# Mutating a nanobody against a SnoaL-like domain-containing protein

The target was a SnoaL-like domain-containing protein from Actinomycetes.

Target sequence: MLTPEIIAAREQVLAAHLDGESAKDVDAVLATFGGEPAYDLVSAGKTVRGSDDVRKFLQTFFDSMGPNTHIGEAFYHGDDATAVEVLTVFPDGFDGQQTGQVVEVRSMGVFLFDGAEMHTEKLYADVTPLVPFMPWLLDD

Starting nanobody, numbered sequentially along the chain: QVQLQESGGGLVQAGGSLRLSCAASGSIRGYFLLTWYRQAPGKQREWVATMDGSDIKQYASSVEGRFTLSRDNAKNTVYLQMNSLKPEDTAVYYCNLFVTSDSYWGQGTQVTVSS

Folding the sequences together gives this model.
Amino acid sequence: MLTPEIIAAREQVLAAHLDGESAKDVDAVLATFGGEPAYDLVSAGKTVRGSDDVRKFLQTFFDSMGPNTHIGEAFYHGDDATAVEVLTVFPDGFDGQQTGQVVEVRSMGVFLFDGAEMHTEKLYADVTPLVPFMPWLLDD
Amino acid sequence: QVQLQESGGGLVQAGGSLRLSCAASGSIRGYFLLTWYRQAPGKQREWVATMDGSDIKQYASSVEGRFTLSRDNAKNTVYLQMNSLKPEDTAVYYCNLFVTSDSYWGQGTQVTVSS
């Protein structure tokens, strides 16, 4: 049941999650999951499950990108999930090629919860820039 | 509308220190990202350092360990402490404030490091 207390607890989890991603801190991100983590890369039709595989995914994800910050712009709370409009800002281009150009990428994260315990992030994003680092995204 | 005022530039000998300030003219509520860039004559603008609203800080490898971001929330000001300055740090330093798809730039402050 969605209560103000559960909403507040979810928002604390999500703030820590986005901050961990902005800091490229795999341990901090993993700590925001309340059990076996999962990333559902919806646009690619791929899922990464379990602490070991999610850790490897996150490390590759963070290594593939230049400096960036993830900003939650809007939150939509439901009983079993919170959807977040995410703006990711790259102050030095997507891959840090030292151009000094600001790049903005918008995505949607749908975060699945049991109460206030997050277990899955469904990522609705263009994953094309990740393919050179994660060629398995193209596998049939 | 946000206006940014940069200050703290100047001439300094190699090994010295300067503190740059970037003060915002209005209240910033919600999400923000403050970034320092620099541009030397004849070179492309380069990213120096970024601080977000949660105080997560990131630095270019050329300045990491020597430059430190901080802020004073009462003054809506972000600082760049620059230590162990090298002649290669000579540039015009610009702050950029990003607020929810809007981007604001200061006019720049000159930093000159003599050998």

All structures and binding changes here were computed, and none was confirmed by measurement.

## Step 1: D52N+S54G+F98T

In the binder's CDR2, D52 lay against target T69 and S54 hydrogen-bonded to target D19; in CDR3, F98 covered target strand residues L87, V89 and E104. Predicted binding went down, so the starting design remained the incumbent. N52 still met T69, but G54 and T98 only grazed the target. Losing a hydroxyl and a broad ring probably outweighed a new hydrogen bond from binder Q58 to the target's S22 backbone.

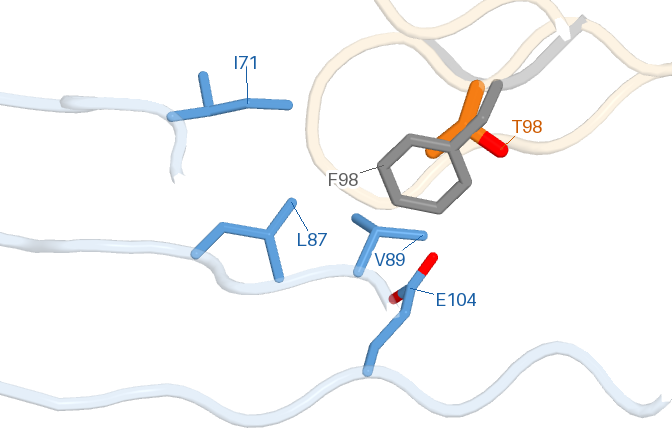
F98T beside target L87, V89 and E104, with the old side chain gray, the new one orange and target residues blue. Here and below, any dashes link polar atoms that lie close in one sampled model; some don't hold up in repeat predictions, and the text doesn't count them.

## Step 2: Q58T+S101K

Binder Q58 (CDR2) touched target P67 and hydrogen-bonded to the target's N68 backbone, while binder S101 (CDR3) bonded to target R106. Introduced together, the mutations severely compromised predicted affinity. No reliable pose emerged. Threonine may have been too short to replace glutamine, though the pair was not separated.

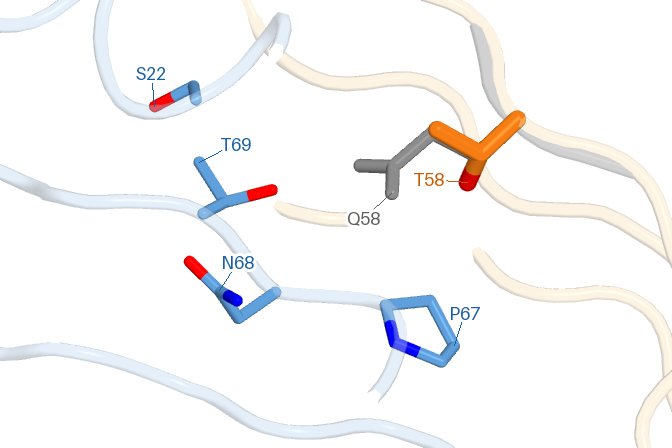
Q58T superposed on the incumbent's pose, near target P67 and N68.

## Step 3: I56V+S101L

Binder I56 (CDR2) rested on target helix residues D19, S22 and A23, and binder S101 bonded to target R106. The pair likely made the nanobody a much looser binder. It could not be placed with confidence. Valine offers less packing surface and leucine lacks a hydroxyl, so either could have contributed.

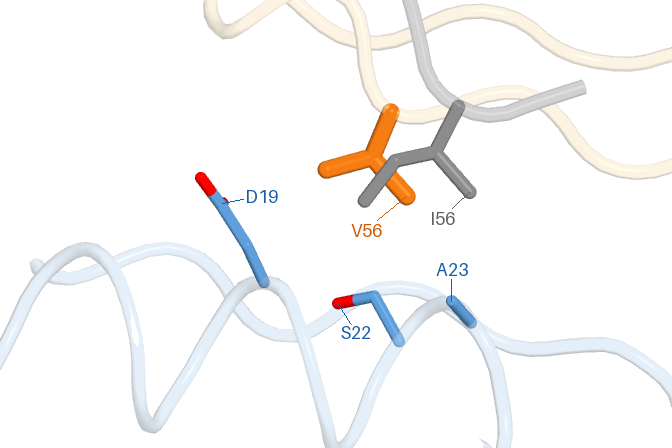
I56V beside target D19, S22 and A23.

## Step 4: D52G+I56L+F98T

Binder D52 met target T69, I56 the target helix, and F98 the target patch around V89. Relative to the incumbent, the variant was predicted to be a far poorer binder. Its placement was uncertain, perhaps because three packing contacts were disturbed at once.

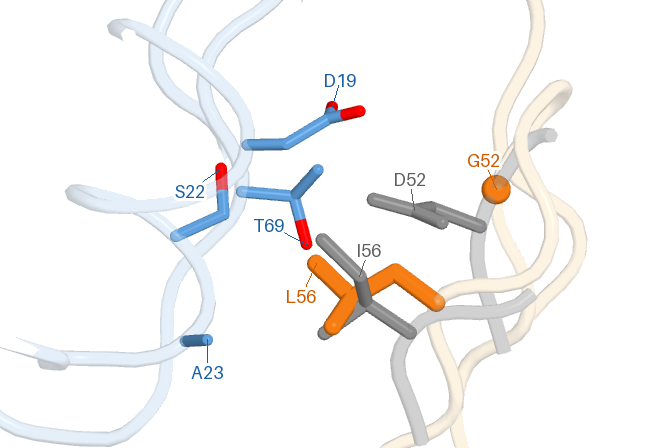
I56L and D52G near target D19, S22, A23 and T69.

## Step 5: F98P

The binder's F98 ring lay across target L87, V89 and E104. When proline replaced it, modelled binding declined sharply. No dependable complex was found. Proline both removes the aromatic surface and constrains the backbone, and either could have unsettled CDR3.

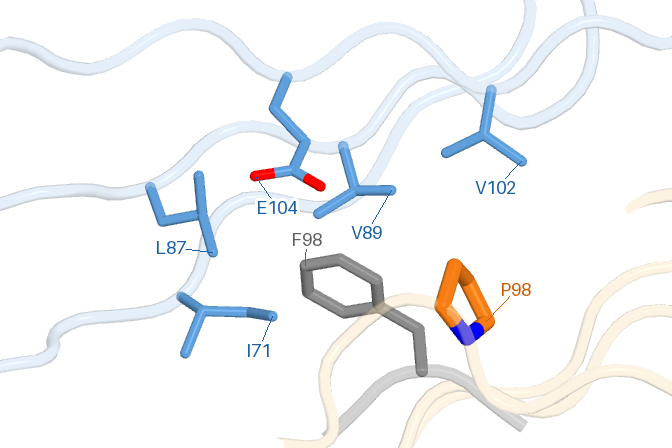
F98P superposed on the incumbent's pose, near target L87, V89 and E104.

## Step 6: D52E+Q58K

Binder D52 touched target T69, and binder Q58 engaged target P67 and N68. Predicted affinity for the variant fell steeply. The pose was unresolved. Glutamate may have been too long for its site, and lysine cannot accept hydrogen bonds as glutamine's amide can.

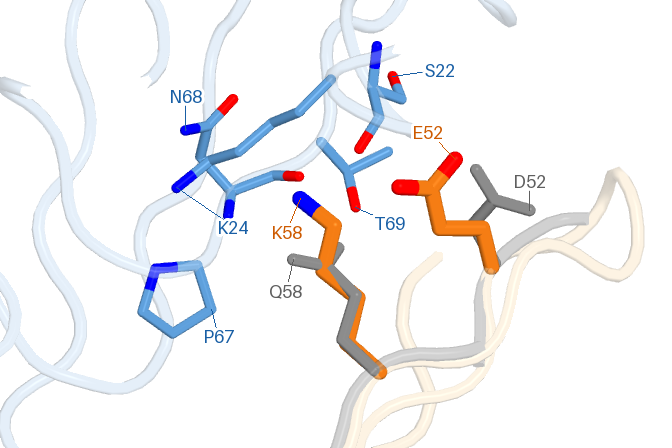
Q58K and D52E superposed on the incumbent's pose, near target P67, N68 and T69.

## Step 7: F98Y

Binder F98 packed against target L87, V89 and E104. With tyrosine there, predicted binding went up, and the variant became the incumbent. Y98 lay on target V89, V102 and E104 and hydrogen-bonded to E104. Tyrosine probably suited this mixed patch by offering a ring to the valines and a hydroxyl to the carboxylate. Elsewhere, binder Q58 gained a bond to the target's S22 backbone, and binder S101 lost its bond to target R106.

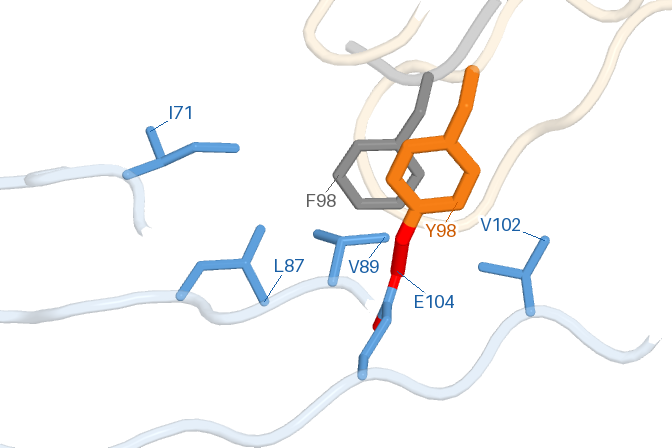
F98Y beside target V89, V102 and E104.

## Step 8: F32Y+Q58L+S101D

Binder F32 (CDR1) touched target I71, Q58 bonded to the target backbone at S22 and N68, and S101 now bonded to target E104. Introducing the trio compromised predicted affinity. Y32 added contact with target L87 and a hydrogen bond to target E73, while D101 formed a salt bridge with target R106 but sat near the like-charged E104. L58 packed without hydrogen bonding, and binder S54 released target D19. The lost bonds and repulsion plausibly outweighed the gains.

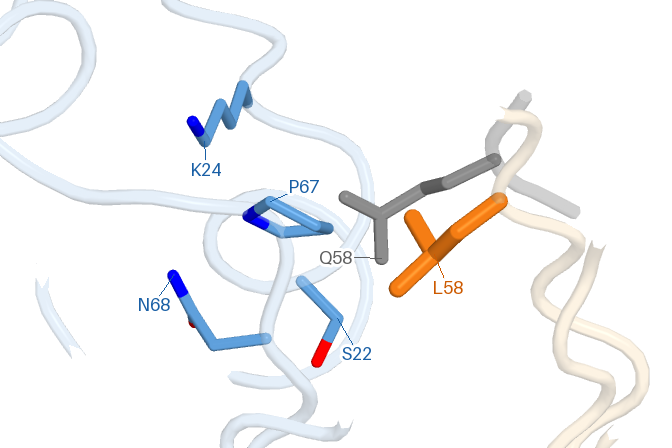
Q58L beside target S22, P67 and N68.

## Step 9: S101T+S103T

In CDR3, binder S101 bonded to target E104, whereas S103 had no lasting contact. The pair likely made the binder neither tighter nor looser, and the incumbent stayed. T101 merely brushed target E73 and R106, T103 remained uninvolved, and binder Q58 lost its bond to target S22. Neither lost bond seemed essential.

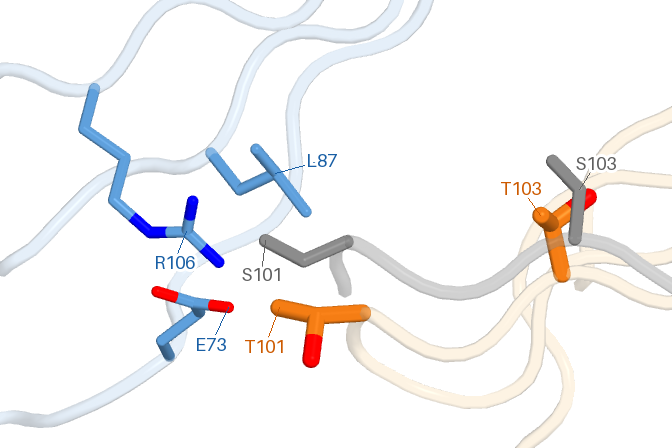
S101T and S103T near target E73, L87 and R106, with the incumbent superposed on the variant's pose.

## Step 10: L33E+D52G+Y98R

Binder L33 (CDR1) lay on target T69 and V89, D52 bonded to target T69 close to the acidic D19, and Y98 covered the target's V89 patch. Relative to the incumbent, these mutations gave a far poorer predicted binder. No trustworthy pose resulted. Placing two charges against largely nonpolar surface may have been costly, as may deleting the side chain at 52.

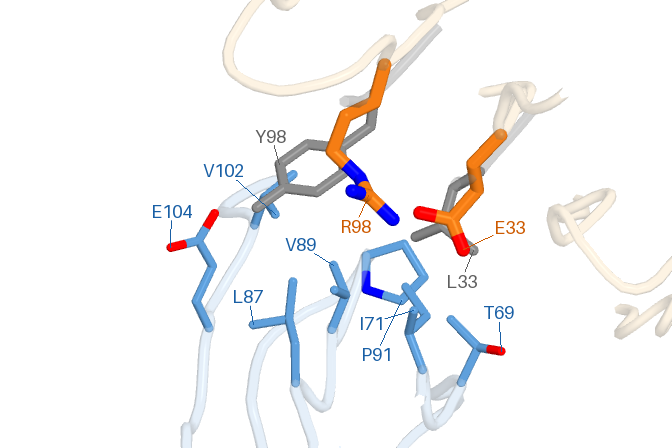
Y98R and L33E superposed on the incumbent's pose, near target T69, V89, V102 and E104.

## Step 11: Q58N

Binder Q58 touched target P67 and bonded to the target backbone at S22 and N68. When asparagine was introduced, modelled binding declined. N58 made only glancing contact with S22 and N68. The amide was retained on a side chain one carbon shorter, which suggested that reach mattered as well as chemistry.

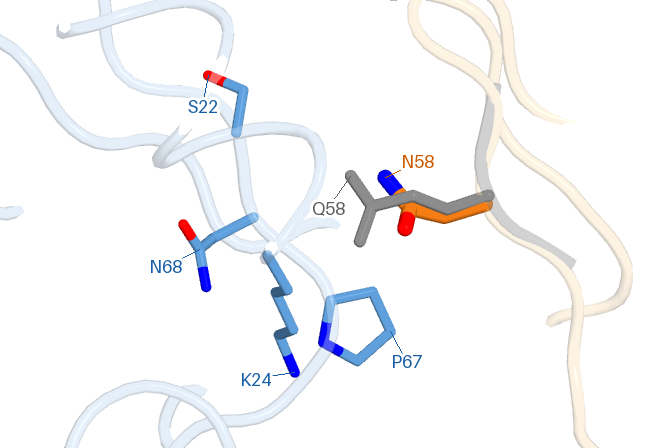
Q58N beside target S22, P67 and N68.

## Step 12: F32L+D52G+Y98S

Binder F32 met target I71, D52 bonded to target T69, and Y98 spanned target V89, V102 and E104. Predicted affinity dropped heavily. The complex could not be modelled reliably. Serine's hydroxyl was probably no substitute for a whole tyrosine, although the other mutations may have shared the cost.

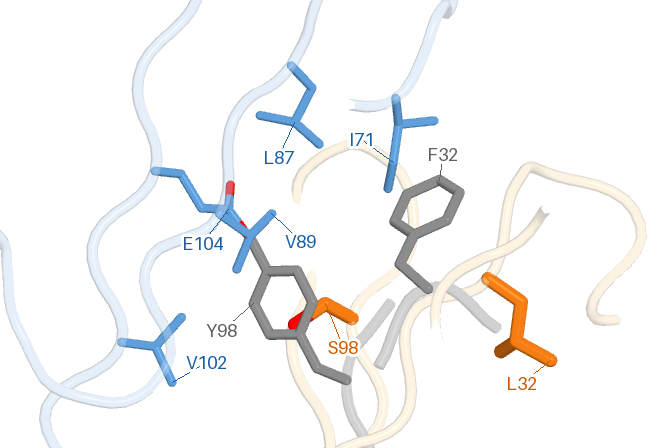
Y98S and F32L near target I71, V89, V102 and E104.

## Step 13: L33T+I56M+S101Y

Binder L33 packed against target T69 and V89, I56 sat on the target helix, and S101 bonded to target E104. Predicted binding went far down. With no convincing pose, the cause stayed unclear, though reshaping two hydrophobic contacts was one possibility.

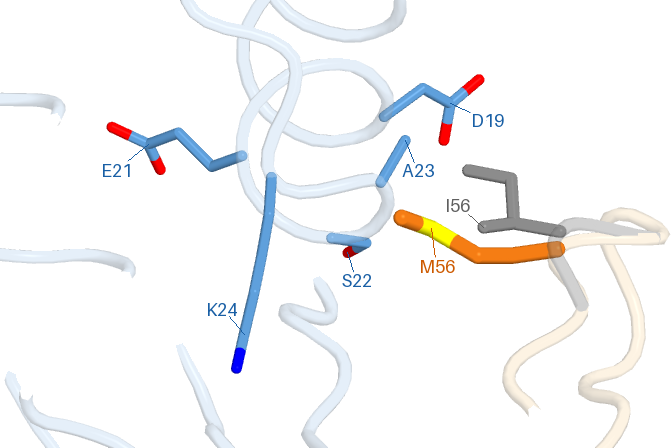
I56M superposed on the incumbent's pose, near target D19, S22 and A23.

## Step 14: Y98N

Binder Y98 covered target V89 and V102 and bonded to target E104. Introduced alone, asparagine badly compromised predicted affinity. The binder found no settled position. A small polar group apparently could not replace the ring's packing, consistent with every nonaromatic variant at this site.

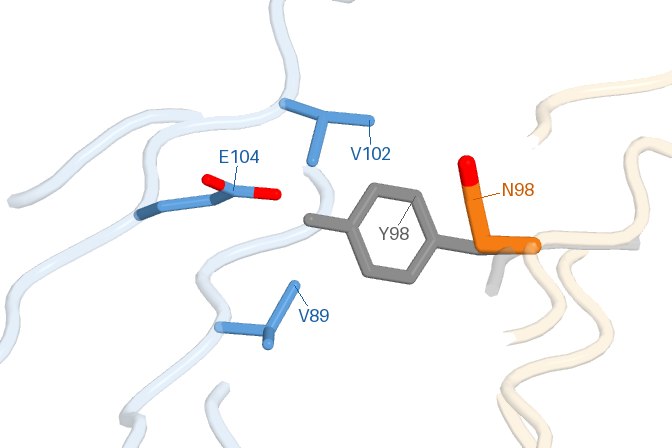
Y98N superposed on the incumbent's pose, near target V89, V102 and E104.

## Step 15: G30D+V99R

Neither binder G30 (CDR1) nor V99 (CDR3) touched the target consistently. The pair likely made the nanobody a tighter binder, and it was carried forward. D30 and R99 also lacked steady contacts, so the interface did not explain the gain. An effect on loop shape or overall electrostatics was conceivable.

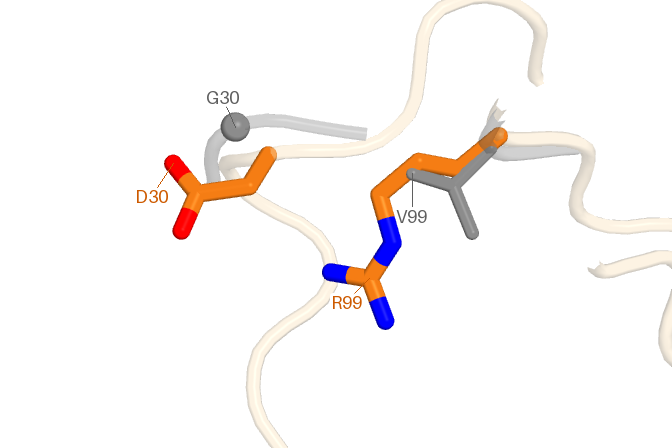
G30D and V99R, with no target residue near enough to draw.

## Step 16: F32I+D52N+S101K

Binder F32 lay on target I71 and L87, D52 bonded to target T69, and S101 only skimmed target E104. Relative to the incumbent, the variant was predicted to be a better binder, and it took over. I32 packed against target I71 and V89, N52 kept the T69 bond, and K101 bonded to E104 through its backbone. Neutralizing position 52 and adding a lysine may have suited the acidic target surface, but no mutation could be credited alone: D52N and S101K had each appeared in a losing combination.

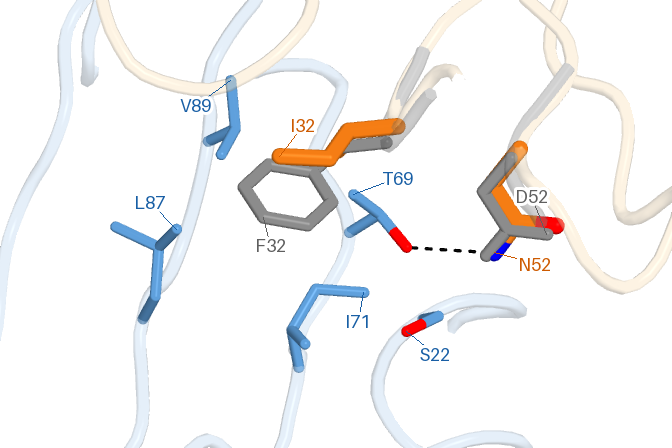
F32I and D52N near target T69, I71 and V89.

## The final design

The best design carried G30D+F32I+D52N+F98Y+V99R+S101K. It was predicted to bind far better than the start, with a confidently modelled interface.

Final sequence: QVQLQESGGGLVQAGGSLRLSCAASGSIRDYILLTWYRQAPGKQREWVATMNGSDIKQYASSVEGRFTLSRDNAKNTVYLQMNSLKPEDTAVYYCNLYRTKDSYWGQGTQVTVSS

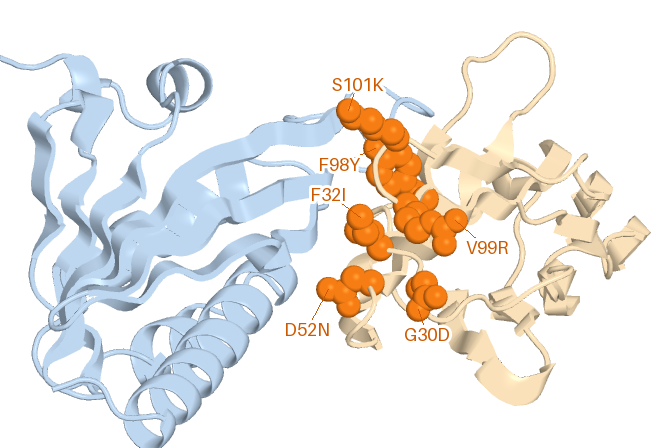
The final complex, with the target pale blue, the binder pale orange and mutated side chains as orange spheres.

## What this target wants from a binder

The predictions most clearly favored an aromatic residue at binder position 98, preferably tyrosine, covering target V89 and V102 while bonding to E104. They also favored glutamine at 58, long enough to reach the target backbone at S22 and N68.

Evidence from combined mutations was weaker. It favored hydrophobic binder residues at 32 and 33 over target I71 and V89, isoleucine at 56 against the target helix, serine at 54 for target D19, and asparagine or aspartate at 52 for target T69. Position 101 accepted several polar side chains, and the D30 and R99 pair helped for unknown reasons. Binder framework residues Y37, R45, W47 and T50 held the target loops around P67, P91 and T99, but were never varied.

The predictions argued against removing the ring at 98 or shortening 58 and, less certainly, against glycine at 52 or 54 and polar replacements for L33.